The target is the CdiA toxin EC869-like domain-containing protein from Spirochaetia.

Target sequence: MLDEFLGNNTRINQPKIDRWHAGSGEVVSIKSLDPRLKSYQDPANFERRLNRYASLVNGYGGEGRKKYTMIDRADIRNRKLHLVLASGGLNNNQLKVLNSLRYDWAQRGIDLKVSYIYRG

Starting minibinder sequence: SLRELIREFDEAYRAYLKGDADPDEAIDIIPEIYRAGDLETARRVIREKSASDPDFQRRAIEALDRYAASQ

Modelled complex:
Amino acid sequence: MLDEFLGNNTRINQPKIDRWHAGSGEVVSIKSLDPRLKSYQDPANFERRLNRYASLVNGYGGEGRKKYTMIDRADIRNRKLHLVLASGGLNNNQLKVLNSLRYDWAQRGIDLKVSYIYRG
Amino acid sequence: SLRELIREFDEAYRAYLKGDADPDEAIDIIPEIYRAGDLETARRVIREKSASDPDFQRRAIEALDRYAASQ
Repeated sequence: MLDEFLGNNTRINQPKIDRWHAGSGEVVSIKSLDPRLKSYQDPANFERRLNRYASLVNGYGGEGRKKYTMIDRADIRNRKLHLVLASGGLNNNQLKVLNSLRYDWAQRGIDLKVSYIYRG
Repeated sequence: SLRELIREFDEAYRAYLKGDADPDEAIDIIPEIYRAGDLETARRVIREKSASDPDFQRRAIEALDRYAASQ
């Protein structure tokens, strides 16, 4: 179910990254957030939280240890943050923040994908 | 700076205690504290700042240990 919802991604057992697509060189970090929580209603806090998510995927340098899927840093061509919004959608201020971040992150090589679950 | 990161952790933890934020907000700061300091500094911050919630503290230490092992 979740794998079909998230598309043709191959899930991996990794401490920092949720999916790796060897053909395209894409690493994916999947993060969930409930945008209705009071702290995330503040646009500055919402932006700060999302930027920290992006920082984690931006800083990923690969995996060389044998007990994990081997990912050579040189093979990483694309970085994606998949944001899963639990229990509802975004208000107008949060949408403005997200759209601005999508543009900024794209300039740094971070692709944003957004999915919604549990409509409230 | 390390001092700013510790302050952010404390603020995020307190927001979580109020029910205003996801506990993972505080936990996600820990890798930065570890990188700005060291493993023992990060452990001490977690134990001192989150003393009021042992279940959070255990989860945070496990996340730190998992992160450190991946370095």

All structures and binding effects described here are computational predictions, not experimental measurements.

The first candidate, D22I with E25D, is a poorer predicted binder than the starting design, which remains the baseline. The binder's loop residue Asp22 rests against target Tyr40 and hydrogen-bonds to it through the backbone, while Glu25 in helix 2 bonds to the same tyrosine and lies against target Arg49. The candidate has no reliably modelled pose. Losing an acid near an arginine may be costly, but the two substitutions cannot be separated here.

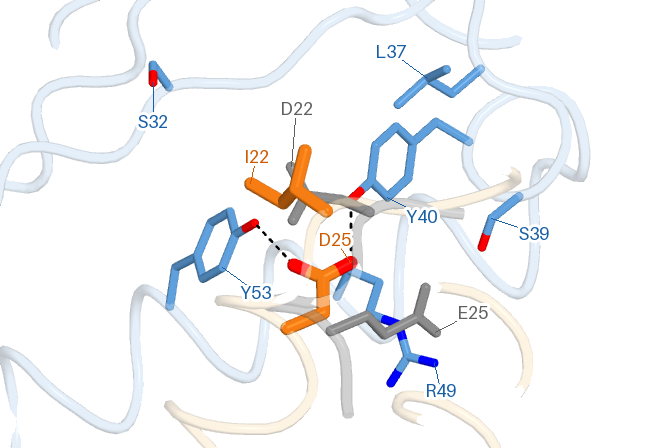
E25D and D22I near target Ser39, Tyr40 and Arg49, with old side chains in gray, new ones in orange and target residues in blue. These views use one predicted model apiece and draw its polar contacts as dashes; a bond that most other predictions lack is treated as absent in the text.

D28R with E32L is predicted to destabilize the complex and is dropped. In the baseline, these helix 2 acids form salt bridges, Asp28 with target Arg49 and Glu32 with target Arg52. The new placement is uncertain, but neither replacement can pair with an arginine in that way, and Arg28 probably adds repulsion.

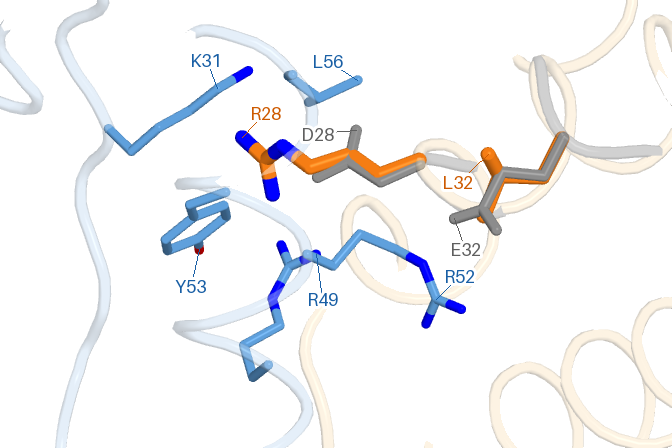
D28R and E32L overlaid on the baseline pose, near target Lys31, Arg49 and Arg52.

R3E with D24E gives a better predicted binder and becomes the baseline. Position 3, in helix 1, has no lasting contact with the target as either residue. In helix 2, Asp24 makes a backbone hydrogen bond to target Arg49, which Glu24 only grazes. These contacts do not explain the gain, though a more negative binder may suit this basic site.

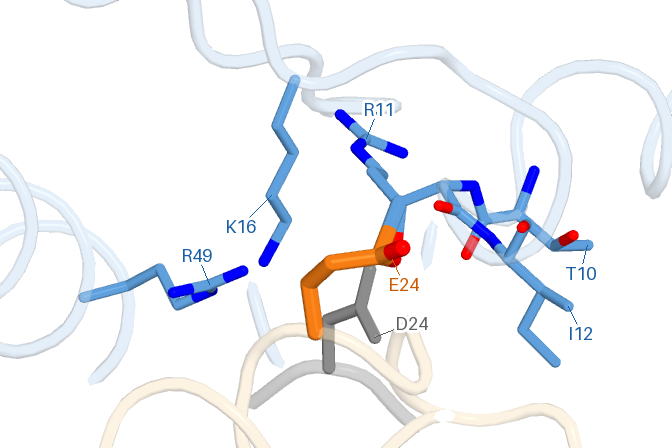
D24E with target Arg11, Lys16 and Arg49.

Combining E8V, P23T, D28M and A69V is predicted to be severely damaging, so the baseline stands. Binder Glu8 pairs with target Arg52, and Asp28 now bridges target Lys31 and Arg49 while lying against Arg52 and Leu56. The binder's Pro23 and Ala69 make little or no contact. No dependable pose emerges, and exchanging two paired acids for nonpolar side chains is the likeliest cause.

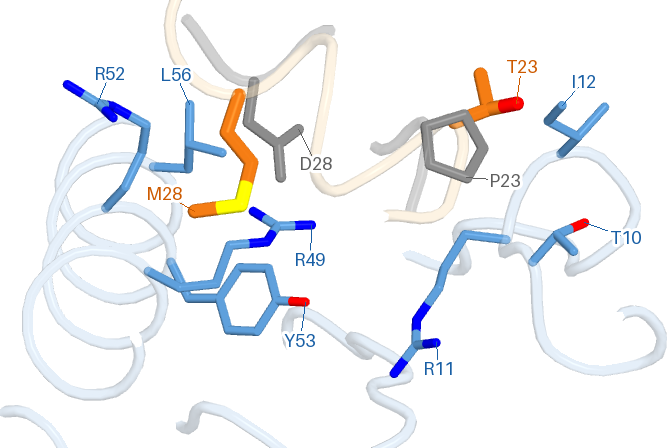
D28M and P23T superimposed on the baseline pose, with target Arg49, Arg52 and Leu56.

The candidate carrying E24D, I29W, P31F and R59M is a far poorer predicted binder and is set aside. In helix 2, Ile29 sits against target Arg52 and Pro31 against target Leu56, whereas the binder's Glu24 and Arg59 have little or no part in the interface. Two large aromatic rings may crowd the helix off the target, although the model is too uncertain to show this.

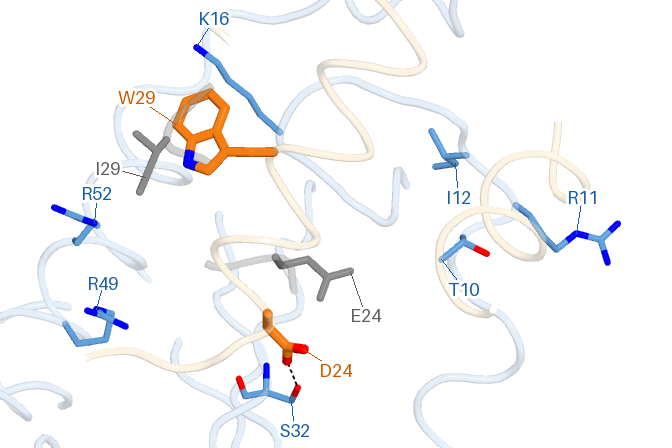
E24D and I29W with target Lys16, Arg49 and Arg52.

Together, E25D, P31L, R35M and S52D are predicted to stabilize the complex, and all four are carried forward. The shorter Asp25 keeps the contacts with target Tyr40 and Arg49 and adds a salt bridge to Arg52. Leu31 takes over proline's contact with target Leu56, a natural hydrophobic match. Met35 brushes target Ser55 and Leu56, where Arg35 had no steady contact, and the binder's loop position 52 stays out of the interface.

The pose also shifts, settling binder Glu32 against target Arg52, Arg66 against target Pro15 and Tyr67 against target Leu56. No single substitution can take the credit, but Asp25 is evidently acceptable here, which casts suspicion on D22I in the first candidate.

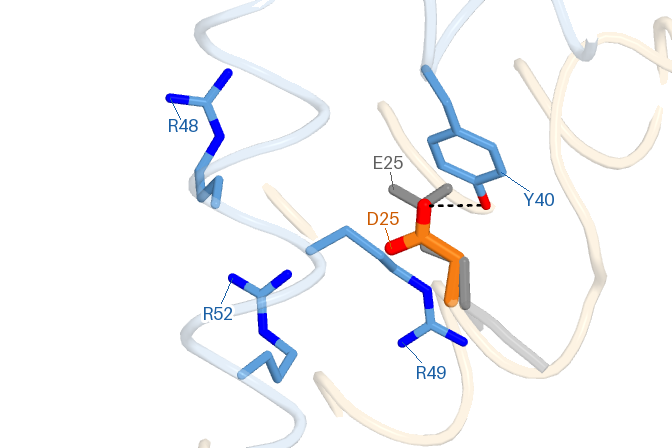
E25D among target Tyr40, Arg48, Arg49 and Arg52.

L31Q with E32K is predicted to destabilize the complex greatly and is not kept. Leu31 gives target Leu56 a nonpolar partner, and Glu32 both touches and ion-pairs with target Arg52. The candidate cannot be placed with confidence, plausibly because glutamine suits the leucine less well and lysine sets a positive charge against the arginine.

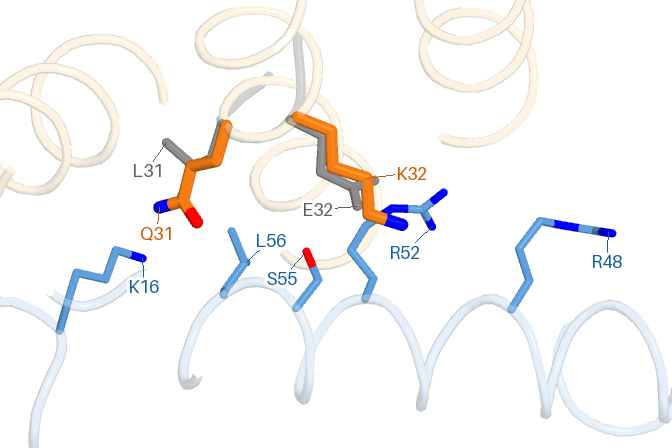
E32K and L31Q overlaid on the baseline pose, beside target Arg52, Ser55 and Leu56.

D20Y, E24W, I29S and A63F yield a much poorer predicted binder, leaving the baseline unchanged. The binder's loop residue Asp20 lies against target Lys38, with backbone hydrogen bonds to Lys38 and Ser39. Serine at 29 offers less surface to target Arg52 than isoleucine, while positions 24 and 63 acquire bulk where there was little or no contact. Without a trustworthy pose, any of these could be responsible.

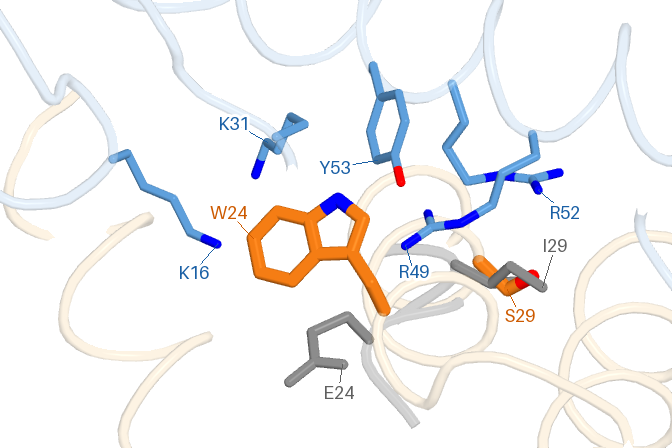
E24W and I29S placed on the baseline pose, with target Lys16, Arg49 and Arg52.

The pair D28Y and S70Y is predicted to be highly damaging and is discarded. Asp28 supplies a salt bridge to target Arg49 and fits against Arg52 and Leu56. Ser70, at the end of helix 4, touches target Tyr60 and bonds backbone to backbone with Gly61. The model finds no convincing arrangement, perhaps because a charge is lost and tyrosine is too large for either position.

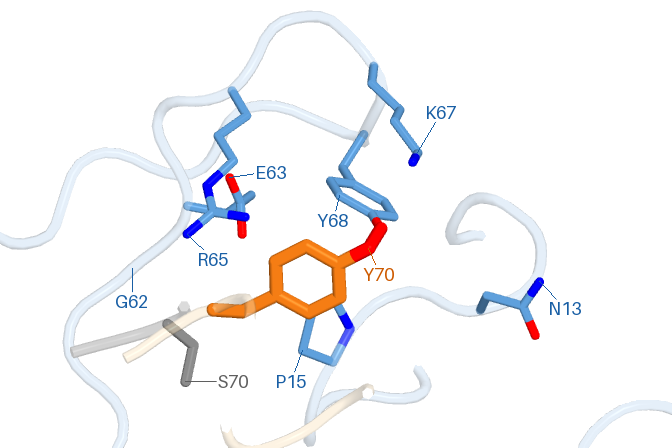
S70Y near target Pro15, Gly62, Arg65 and Tyr68.

With E24D, D28E, I29V and K49M, the design is a far poorer predicted binder, and the baseline holds. Binder Glu24 scarcely reaches the target and Lys49 has no steady contact, but Asp28 pairs with target Arg49 and, like Ile29, lies against target Arg52. These largely conservative substitutions leave no reliable pose, suggesting that exact length and shape may matter at 28 or 29.

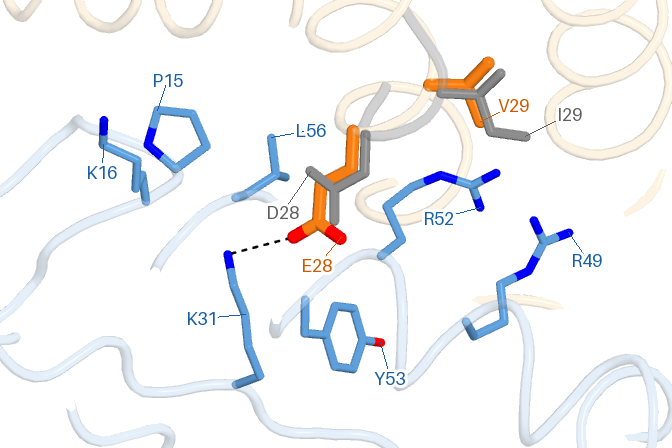
D28E and I29V with target Lys31, Arg49, Arg52 and Leu56.

D25Y with L31Q is predicted to destabilize the complex sharply and is rejected. Tyr25 lies against target Arg49 and Arg52 but lacks aspartate's hydrogen bond to Tyr40 and salt bridge to Arg52. Gln31 hardly reaches target Leu56. The losses spread: binder Asp22 gives up its backbone bond to target Tyr40, and Asp28 no longer rests on target Arg52 and Leu56. Aromatic contact apparently cannot make up for loosening both the polar and the hydrophobic parts of helix 2.

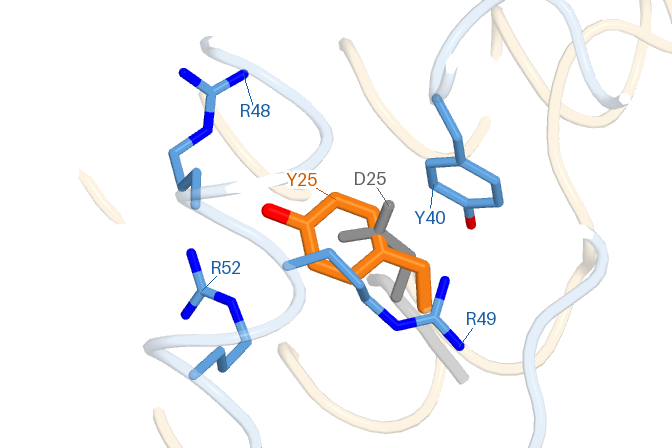
D25Y beside target Tyr40, Arg48, Arg49 and Arg52.

E32R together with A69I is predicted to be very damaging, and neither is retained. Ala69, in helix 4, only skims target Arg65, whereas Glu32 forms a salt bridge with target Arg52. The pose is unresolved, but losing that bridge would fit the earlier candidates with leucine and lysine at 32.

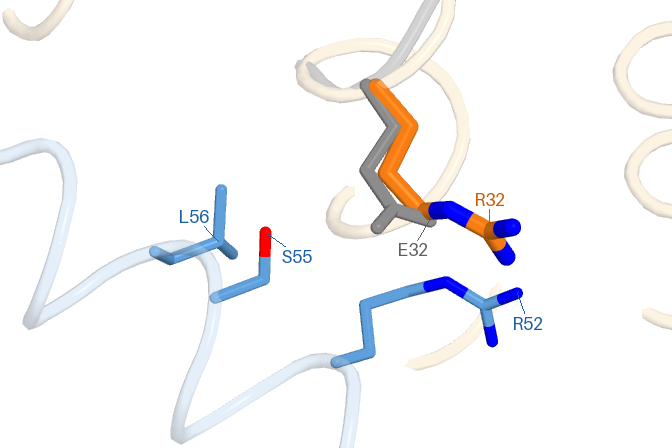
E32R superimposed on the baseline pose, near target Arg52, Ser55 and Leu56.

I29D with M35Y makes a much poorer predicted binder and is also dropped. Ile29 leans on target Arg52, and Met35 lightly touches target Ser55 and Leu56. An acid near an arginine might look attractive, yet no clear pose results. Position 29 may need isoleucine's nonpolar shape, or tyrosine may not fit at 35.

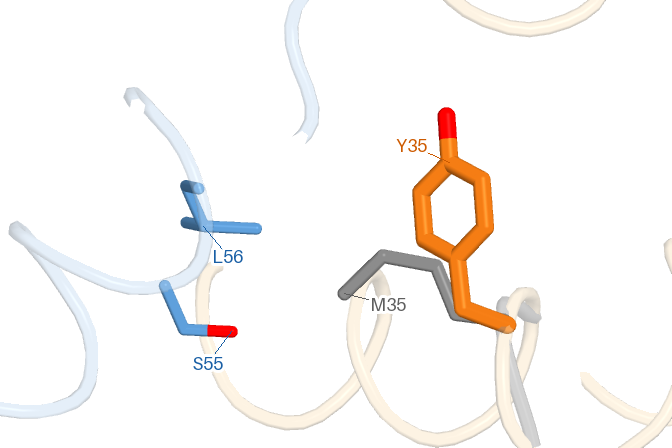
M35Y overlaid on the baseline pose, next to target Ser55 and Leu56.

D10S with Q71R is predicted to be strongly advantageous and becomes the baseline. Position 10, in helix 1, makes no steady contact before or after. At the binder's C-terminus, Arg71 keeps glutamine's hydrogen bond to the backbone of target Gly59 and adds backbone bonds to Gly62 and Thr69. Binder Tyr67 gains contact with target Gly59 and Tyr60, although Asp25 loses its bridge to target Arg52. Arg71 forms no salt bridge, so the gain may come from better seating of the tail along the target loop. A contribution from D10S cannot be excluded.

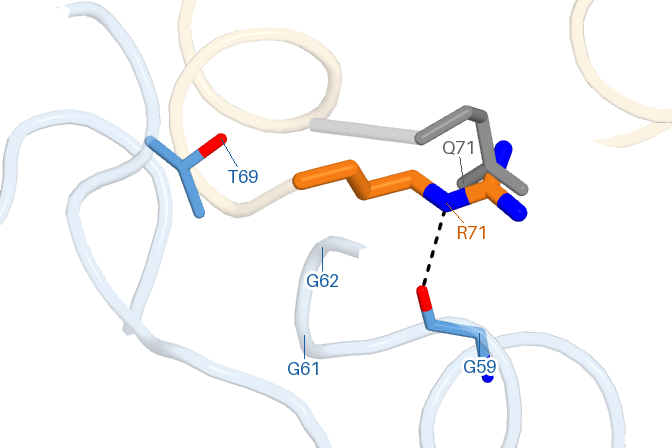
Q71R with target Gly59, Gly61, Gly62 and Thr69.

E4R with E11T is predicted to be tolerated, with essentially no change, so the baseline is kept. Neither helix 1 position engages the target consistently in either design, which probably explains why these acids can be spared.

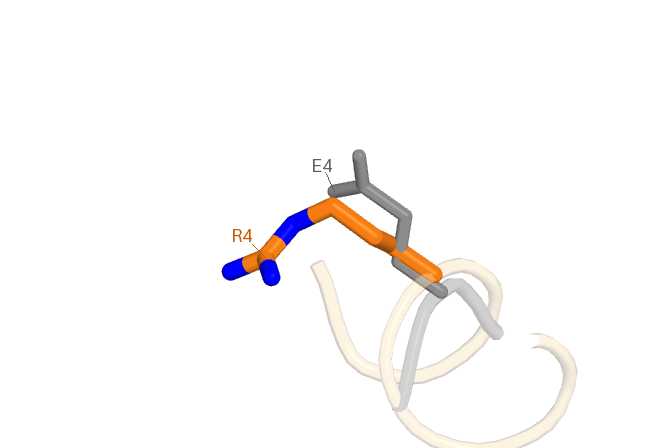
E4R, with no target residue near enough to be drawn.

D22M, D25E, Y67Q and R71T are predicted to destabilize the complex severely and are not adopted. Binder Asp22 and Asp25 both engage target Tyr40 and Arg49. Tyr67 nestles among target Lys16, Leu56, Gly59 and Tyr60 and bonds to the Leu56 backbone, while Arg71 holds the adjoining target loop. No credible pose remains, presumably because both regions are disturbed at once.

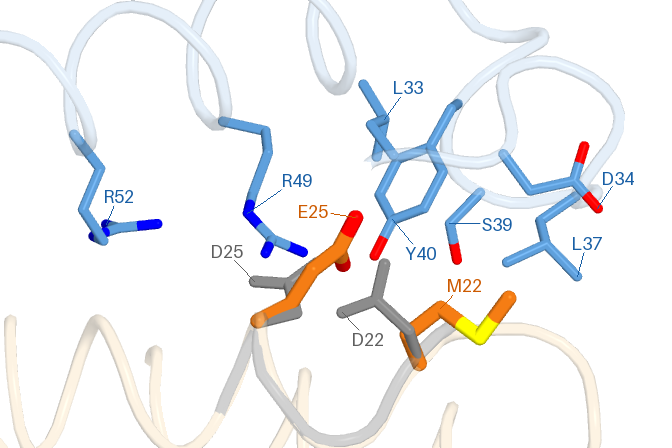
D22M and D25E placed on the baseline pose, near target Ser39, Tyr40, Arg49 and Arg52.

D25Q with A63L is a far poorer predicted binder, so the baseline stays. Gln25 still touches target Arg49 but hydrogen-bonds to Ser39 instead of Tyr40, and Leu63 loses alanine's faint contact with target Lys16. Binder Glu24 gains a backbone bond to target Arg49, but Asp22, Ser70 and Arg71 lose theirs to target Tyr40, Gly61 and Gly62, respectively. Either substitution may unseat the binder well beyond its own position.

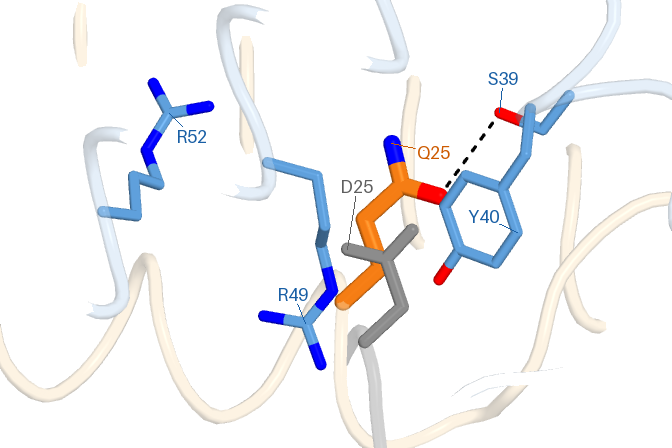
D25Q among target Ser39, Tyr40, Arg49 and Arg52.

The best design overall carries R3E, D10S, D24E, E25D, P31L, R35M, S52D and Q71R. It is a far better predicted binder than the starting design, and its interface is modelled with confidence.

Final sequence: SLEELIREFSEAYRAYLKGDADPEDAIDIILEIYMAGDLETARRVIREKSADDPDFQRRAIEALDRYAASR

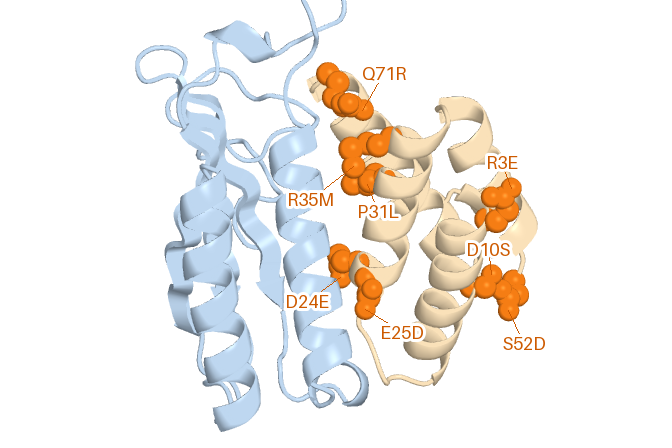
The final complex, with the target in pale blue, the binder in pale orange and side chains that differ from the start as orange spheres.

The predictions favor a binder that presents well-placed acids to this target: Glu8 and Glu32 for target Arg52, Asp28 for target Lys31 and Arg49, and Asp22 and Asp25 for target Tyr40 and Arg49. Beside them, they favor medium-sized aliphatic side chains, with Ile29 on target Arg52 and Leu31 on target Leu56. Backbone hydrogen bonds appear to secure the edges, from binder Asp20 to target Lys38 and Ser39, and from binder Ala69, Ser70 and Arg71 to the target loop spanning Gly61 to Met70. The preferred tail has an aromatic Tyr67, small residues at 69 and 70, and arginine at 71.

The predictions disfavor neutralizing or reversing the interface acids, crowding helix 2 with aromatics, and putting polar residues at 29 or 31. Even conservative changes at 28 and 29 deserve caution, while positions 4 and 11 appear free to vary. Because every candidate combines substitutions, each of these single-position preferences remains an inference.